How can a small helical protein hold on to a surface where greasy and polar groups lie side by side? This site on bacterial N5-carboxyaminoimidazole ribonucleotide mutase mixes methionines, valines and alanines with serines, glutamines and exposed backbone. Covering the nonpolar groups is favorable, but burying a polar group is costly unless something replaces its hydrogen bonds to water. Every structure and binding outcome here is computed, and none is measured.

The target sequence is: MKAAIIMGSTSDLPKVEPAVGILKDYGVEVKVRCLSAHRAHEGLSSFINECNEDGTEVIITAAGMAAALPGVVASQTVLPVIGVPLSGSVLDGMDALMSIVQMPSGIPVATVAINGAKNAAYLALQIMAVSHEDVRAKLKAERKEMEENAMKTNEEVMAKFQ

The starting design, a 78-residue minibinder, is: SAEEKDLAEMQETLDEVDEAGEMVLDSLKEPIRKNGGDPEGEAFKKQRREYRAGYARMRKLLLALIQAYVRAKKAARQ

This is the structural model for those sequences.
Amino acid sequence: MKAAIIMGSTSDLPKVEPAVGILKDYGVEVKVRCLSAHRAHEGLSSFINECNEDGTEVIITAAGMAAALPGVVASQTVLPVIGVPLSGSVLDGMDALMSIVQMPSGIPVATVAINGAKNAAYLALQIMAVSHEDVRAKLKAERKEMEENAMKTNEEVMAKFQ
Amino acid sequence: SAEEKDLAEMQETLDEVDEAGEMVLDSLKEPIRKNGGDPEGEAFKKQRREYRAGYARMRKLLLALIQAYVRAKKAARQ
């Protein structure tokens, strides 16, 4: 199982790393690249073509400011593209969010919340879970663990006010 | 002033939003050619017009948000 993560700047790395961790914990091979749509167009296109042919199943793109990267990637592949808008400018990610969701009909980017790299990883896992039963089982197990932890928290609150 | 600096940075961001939209449109031209289409054909011209209209509406909303933010900061300093 392979997934790709593309960021436009190395300054984005701390916000992207949680997605890499989640994917690796699920046994996904992760290809990480820093490729600017402006300055590395040929390198970006070459990498996307590699992903089209090497069994990559999903591409996560993270970009801040007026983020062209996710849309440029989506224009060059039929693989699912997930967009992560990043904060850091005066508009604090609203510009990135708006730029990523506005895609021409027929060429979508599946967009998560501002700085939502963890949910980008979970969405990628959900896409792969369609054809990978082991990923599906792990996702179900994690959902049960989340429910159990929430019930423990409720029990603690109830006990405090006896 | 702090308000003038904020407005200038926000204006620069709006210009970059316009550039990002045009980069997406430019990135579609080669795939269209590879599939035997014409990037100067009527189907793509229509798609481009619709995309630009949606992008213009988005830019207008961002500008309104910027203007409201600048007004709120100015009022808070008085």

## Trial 1: position 24

What does aspartate in place of Val24 do to the starting design? The variant is expected to be a weaker binder, so valine stays. On the binder's first helix, Val24 rests against the target's Gly71, Met103 and Pro104. Aspartate finds no lasting partner, and the binder shifts, with its Thr13 leaving target Leu91 and Asp95. Burying a charge in this nonpolar patch probably costs too much.

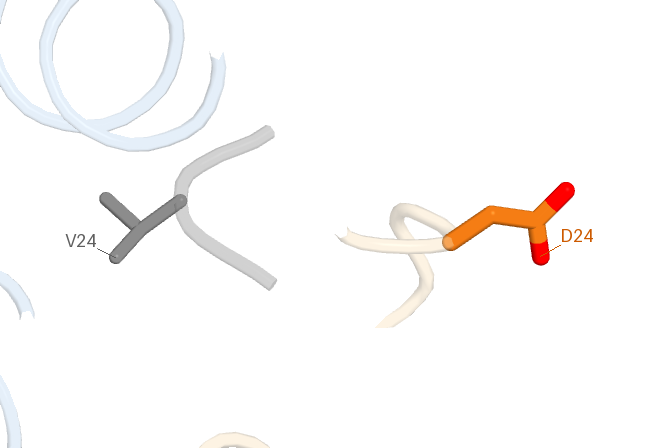
Aspartate (orange) in place of Val24 (gray), with the old binder laid onto the new pose and no target residue (otherwise blue) close enough to draw. In every panel, a dashed line is a polar contact in that particular model; the text follows the consensus of the predictions, so the two can differ.

## Trial 2: position 27

How does asparagine in place of Ser27 fare? It ranks about the same and is not kept. Serine touches the target's Val72 and hydrogen bonds to its Ser75. Asparagine retains both partners, reaching Ser75 through its own backbone, and adds a bond to target Gln76. An extra hydrogen bond may do little more than repay the water it displaces.

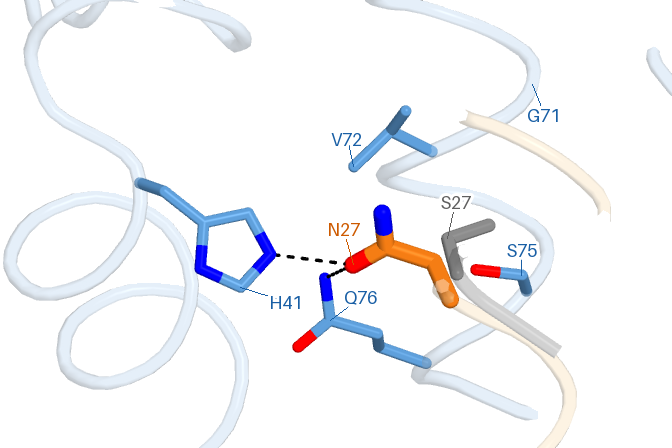
Asparagine in place of Ser27, near target Val72, Ser75 and Gln76.

## Trial 3: position 16

Does aspartate in place of Glu16 matter? Predicted binding is essentially unchanged, and glutamate remains. Glu16 only grazes the target's Met65 and Ala66, while the shorter aspartate grazes Met65 alone. With the charge preserved and so little contact involved, there seems to be little at stake.

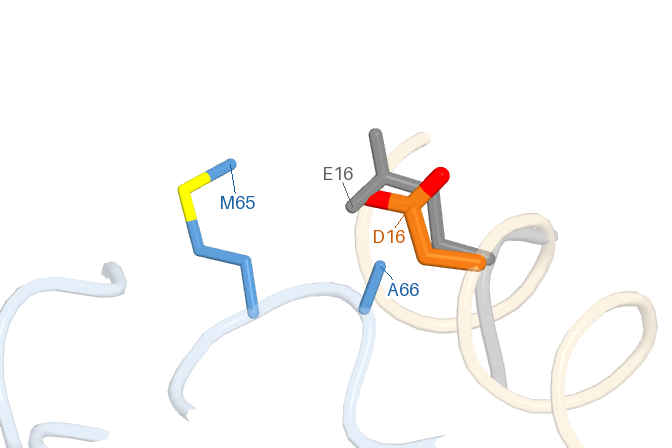
Aspartate in place of Glu16, beside target Met65 and Ala66.

## Trial 4: position 58

What follows from tyrosine in place of Met58, on the second helix? The design ranks lower, and the swap is dropped. Methionine lies against the target's Met98, Ser99 and Gln102. The tyrosine variant cannot be placed reliably on the target, so its contacts are unknown. A rigid ring may fit poorly where a flexible chain can adapt, but that is conjecture.

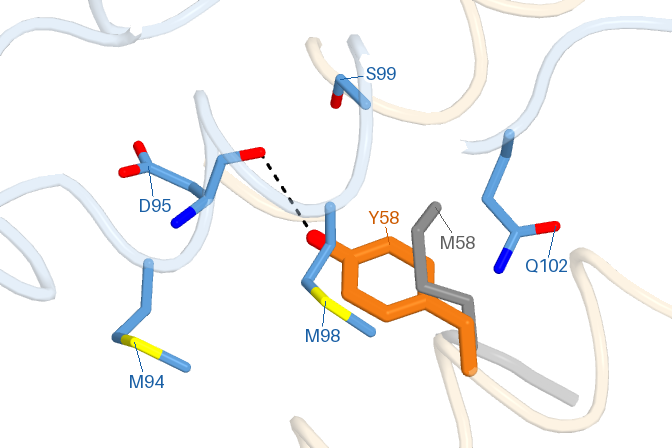
Tyrosine in place of Met58, with target Met98, Ser99 and Gln102.

## Trial 5: positions 27 and 31

What about leucine in place of Ser27 together with tyrosine in place of Pro31? The pair ranks level with the start, and neither is retained. Leucine touches target Val72 and Ser75 but cannot supply serine's hydrogen bond. Proline brushes target Ser75, whereas tyrosine makes no consistent contact, so its bulk apparently goes unused. The two effects cannot be separated.

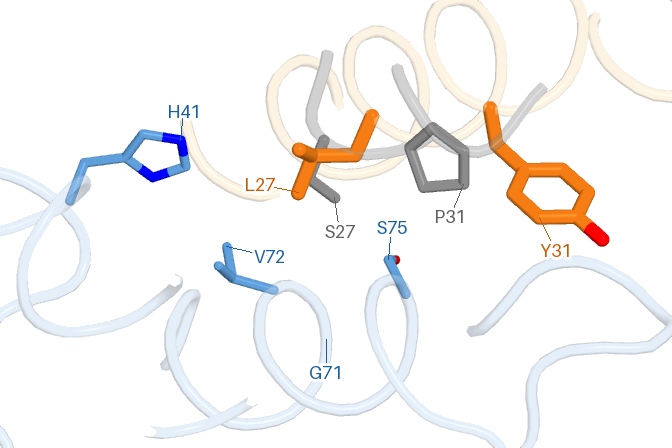
Leucine in place of Ser27 and tyrosine in place of Pro31, with target Val72 and Ser75.

## Trial 6: position 66

How does phenylalanine in place of Ile66 compare? It is expected to bind about equally well and is set aside. Isoleucine just reaches target Leu91, while the ring lies against both Val90 and Leu91 of that loop. Meanwhile the binder's Met10 and Thr13 lose contact with Leu91, which suggests a trade with no net gain.

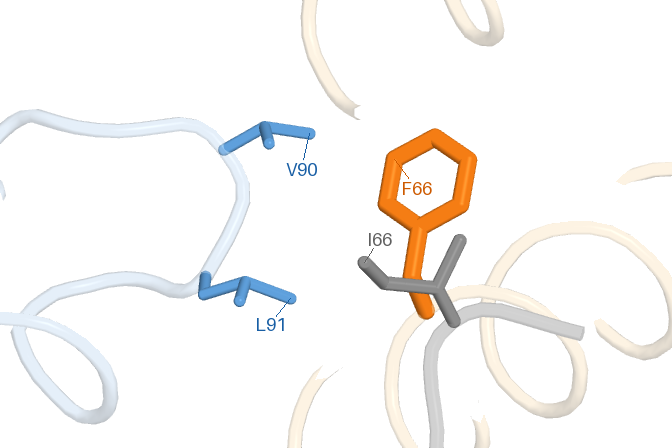
Phenylalanine in place of Ile66, beside target Val90 and Leu91.

## Trial 7: positions 20 and 51

What happens with tyrosine in place of Ala20 and methionine in place of Tyr51? The ranking holds steady, and neither swap carries forward. Ala20 touches target Ala66 and Ala68; Tyr20 meets target His38, Met65 and Ala68 and hydrogen bonds to the Met65 backbone. Tyr51 covers target Gln102, Met103 and Pro104 and bonds to the Gln102 backbone, whereas Met51 only skims Gln102 and Pro104. A gain may offset a loss, or both may matter little.

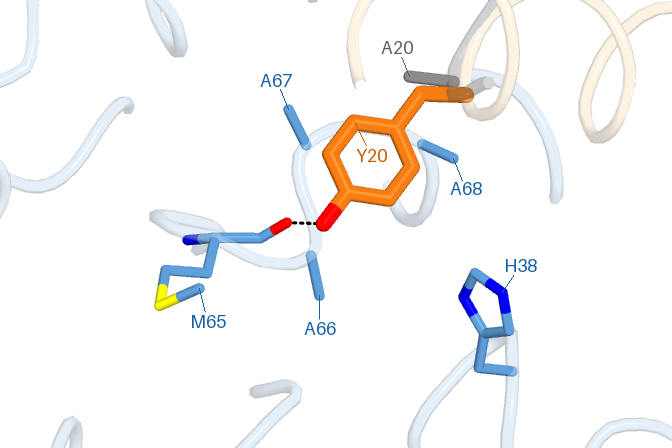
Tyrosine in place of Ala20, with target His38, Met65 and Ala68.

## Trial 8: positions 16 and 20

What if tyrosine in place of Ala20 comes with isoleucine in place of Glu16? This design ranks alongside the start and is not adopted. Isoleucine turns glutamate's faint contact with target Met65 and Ala66 into a closer one, and tyrosine adds target Ala67 to alanine's partners. Covering more of this patch does not appear to be enough.

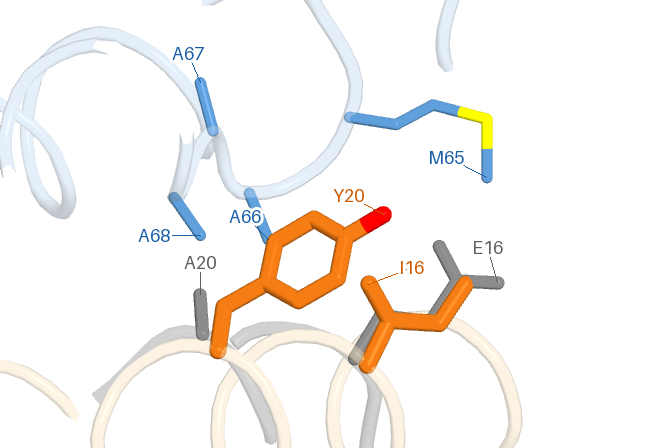
Tyrosine in place of Ala20 and isoleucine in place of Glu16, with target Met65 through Ala68.

## Trial 9: position 51

What is the effect of serine in place of Tyr51? Expected binding stays much the same, and tyrosine is retained. Serine keeps target Pro104 but gives up Gln102 and Met103, including the backbone hydrogen bond. Either the ring contributes less than its contacts suggest, or new contacts from the binder's Leu61, Leu62 and Tyr69 compensate.

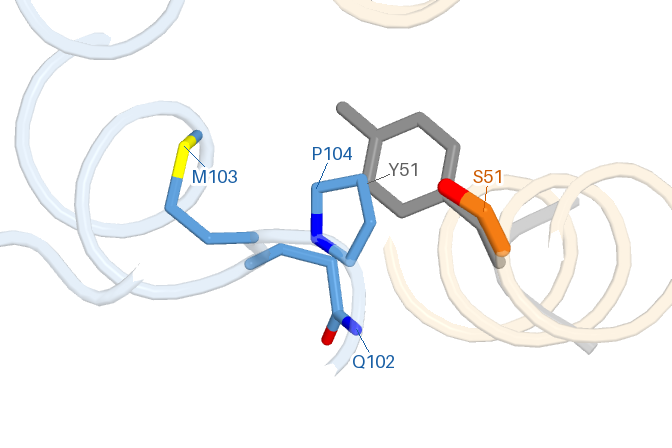
Serine in place of Tyr51, with target Gln102, Met103 and Pro104.

## Trial 10: position 31

Where does threonine in place of Pro31 leave the design? It ranks higher and becomes the best design so far. Proline hardly reaches target Ser75, but threonine sits against it and hydrogen bonds to its backbone. The binder's Ser27 and Glu50 also gain bonds to target Gln76 and Ser105, respectively. Removing proline may ease the helix, but tyrosine here brings no gain in trial 5's pair, which points tentatively to threonine's small, polar side chain.

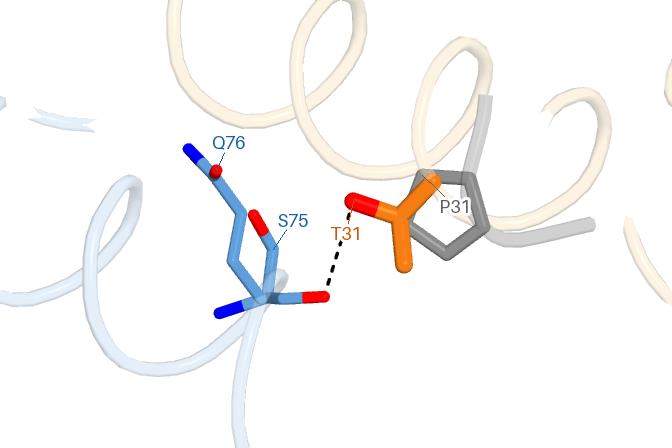
Threonine in place of Pro31, beside target Ser75 and Gln76.

## Trial 11: positions 17 and 28

With Thr31 carried forward, what do leucine in place of Val17 and tyrosine in place of Leu28 do? They leave the ranking about where it is, and both are dropped. Position 17 stays loosely engaged, skimming target Met65 and Asp95 as valine, and Asp95 and Ser99 as leucine. Tyr28 meets target Ser75 and Ile107 just as Leu28 does, so the larger side chains seem to add little.

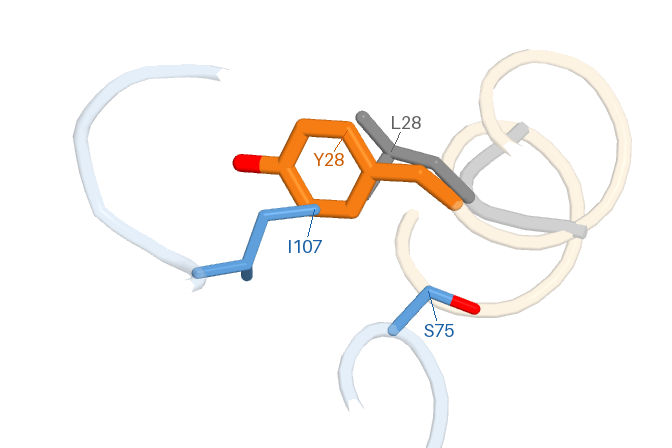
Tyrosine in place of Leu28, with target Ser75 and Ile107.

## Trial 12: position 20

How does leucine in place of Ala20 turn out? A weaker binder is expected, so alanine stays. Leucine keeps target Ala66 and Ala68 and adds Ala67, but the binder's Val24 loses target Met103 and its Glu50 loses the bond to target Ser105. Size alone is a poor explanation, since tyrosine is tolerated here in two earlier pairs. Leucine's branched shape may instead disturb the neighboring fit.

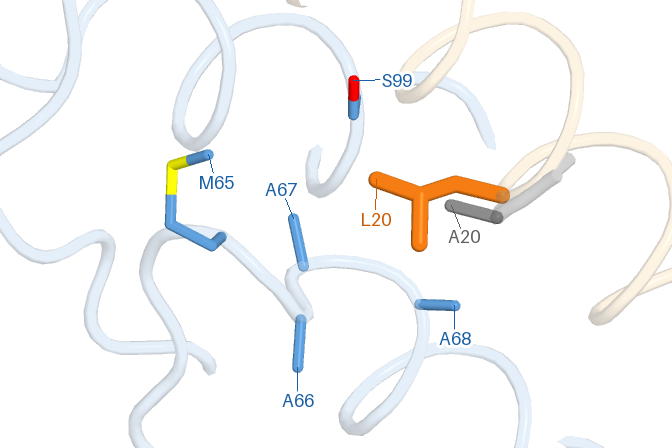
Leucine in place of Ala20, with target Ala66, Ala67 and Ala68.

## Trial 13: positions 10 and 31

What comes of valine in place of Met10 plus leucine in place of Thr31? The pair ranks lower than the best design so far and is discarded. Valine loses methionine's contact with target Val90. Leucine, lacking a hydroxyl, forfeits the bond to the target's Ser75 backbone and only brushes Ser75 and Ile107. The binder's Ser27 also loses target Val72 and Gln76. Either swap could be responsible.

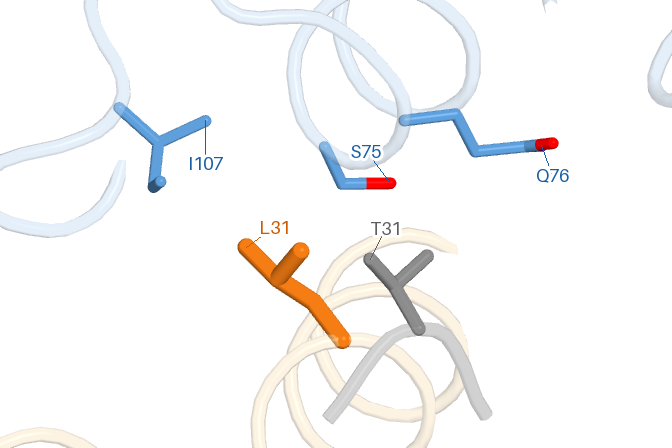
Leucine in place of Thr31, with target Ser75, Gln76 and Ile107.

## Trial 14: position 24

Does isoleucine in place of Val24 change anything? The two are expected to bind similarly, and valine remains. Both contact the target's Ala68, Gly71 and Met103. Taken with the aspartate result, this suggests that the patch needs a nonpolar partner and can accommodate one more carbon.

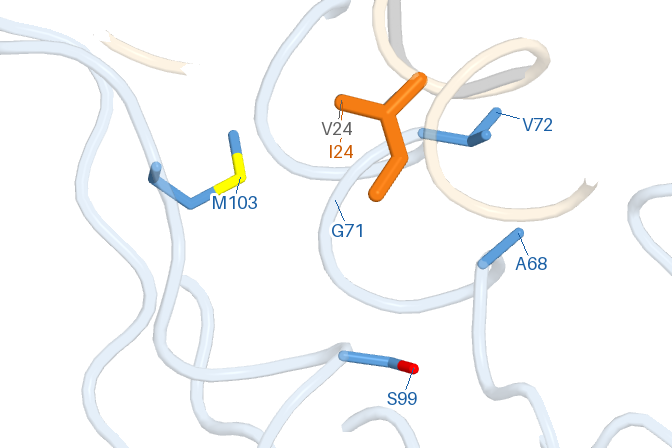
Isoleucine in place of Val24, with target Ala68, Gly71 and Met103.

## Trial 15: position 55

How does the design respond to arginine in place of Tyr55? It is expected to be a stronger binder, and Arg55 joins Thr31 in the best design so far. Both side chains merely graze target Gln102, so local contacts do not explain the gain. Elsewhere the binder's Val17 and Val24 regain target Asp95 and Pro104, respectively, and its Tyr51 bonds to the Gln102 backbone, hinting at a subtle resettling.

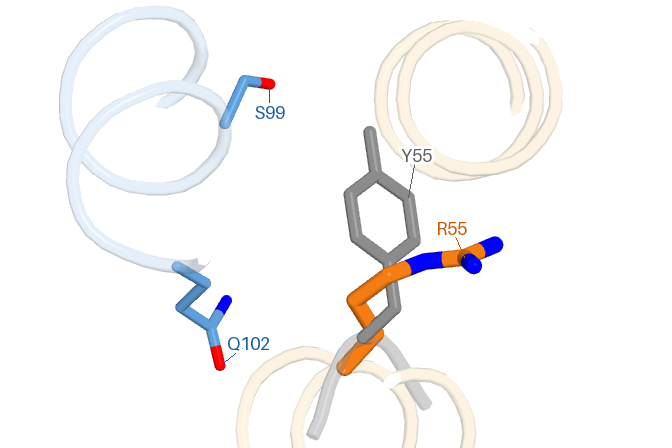
Arginine in place of Tyr55, near target Ser99 and Gln102.

## Trial 16: positions 17 and 66

What do phenylalanine in place of Val17 and leucine in place of Ile66 do together? The design ranks higher, and both are kept. Valine touches target Asp95, whereas the ring lies against target Met98 and Ser99. Position 66 contacts target Leu91 either way. The binder's Arg55 now hydrogen bonds to the side chain and backbone of target Ser99, while its Met10 and Thr13 release the Leu91 loop. An aromatic ring suits methionine's sulfur and nonpolar chain, but neither swap is tested alone, so neither can claim the gain.

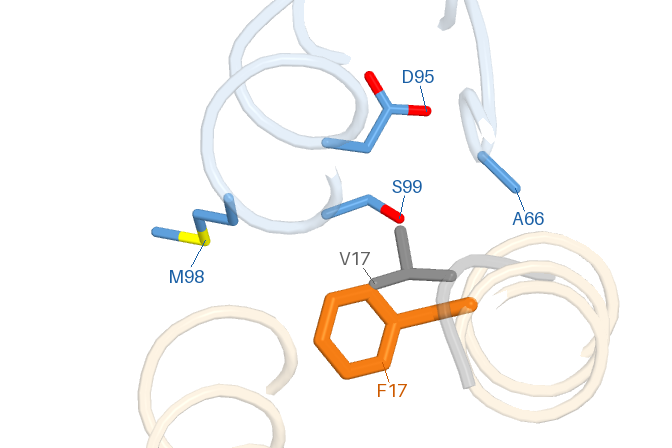
Phenylalanine in place of Val17, with target Asp95, Met98 and Ser99.

## The resulting design

The best design overall comes from trial 16. It carries Phe17, Thr31, Arg55 and Leu66, ranks far higher than the start, and has a confidently predicted interface.

Its sequence is: SAEEKDLAEMQETLDEFDEAGEMVLDSLKETIRKNGGDPEGEAFKKQRREYRAGRARMRKLLLALLQAYVRAKKAARQ

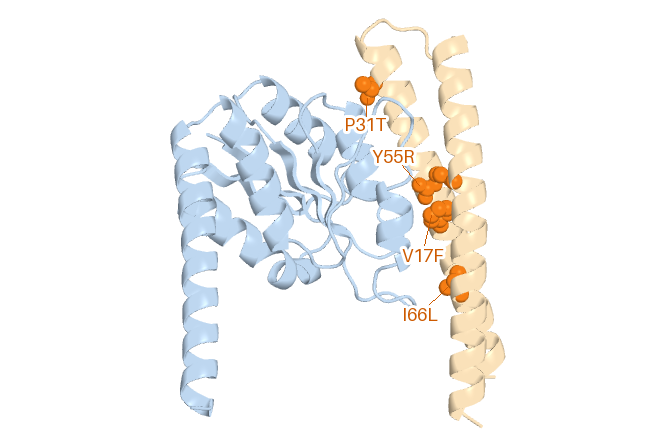
The final complex, with the target pale blue, the binder pale orange and side chains that differ from the start as orange spheres.

## What this target wants

The predictions favor a nonpolar core: valine or isoleucine at binder position 24 against target Gly71 and Met103, methionine at 58 against target Met98, and alanine at 20 beside target Ala66 and Ala68. They also favor the binder's Phe17 and Leu66 as a pair, facing target Met98 and Leu91. Binder residues Met23, Gln47, Leu62, Leu65 and Tyr69 contribute contacts too, though they are never varied.

Around that core, the preferred design offers hydrogen bonds, from Ser27 and Thr31 to target Ser75 and from Arg55 to target Ser99. Binder positions 16, 27, 28 and 51 appear tolerant of the swaps tried, and added bulk often brings nothing. The predictions argue against aspartate at 24, tyrosine at 58, leucine at 20, and valine at 10 combined with leucine at 31.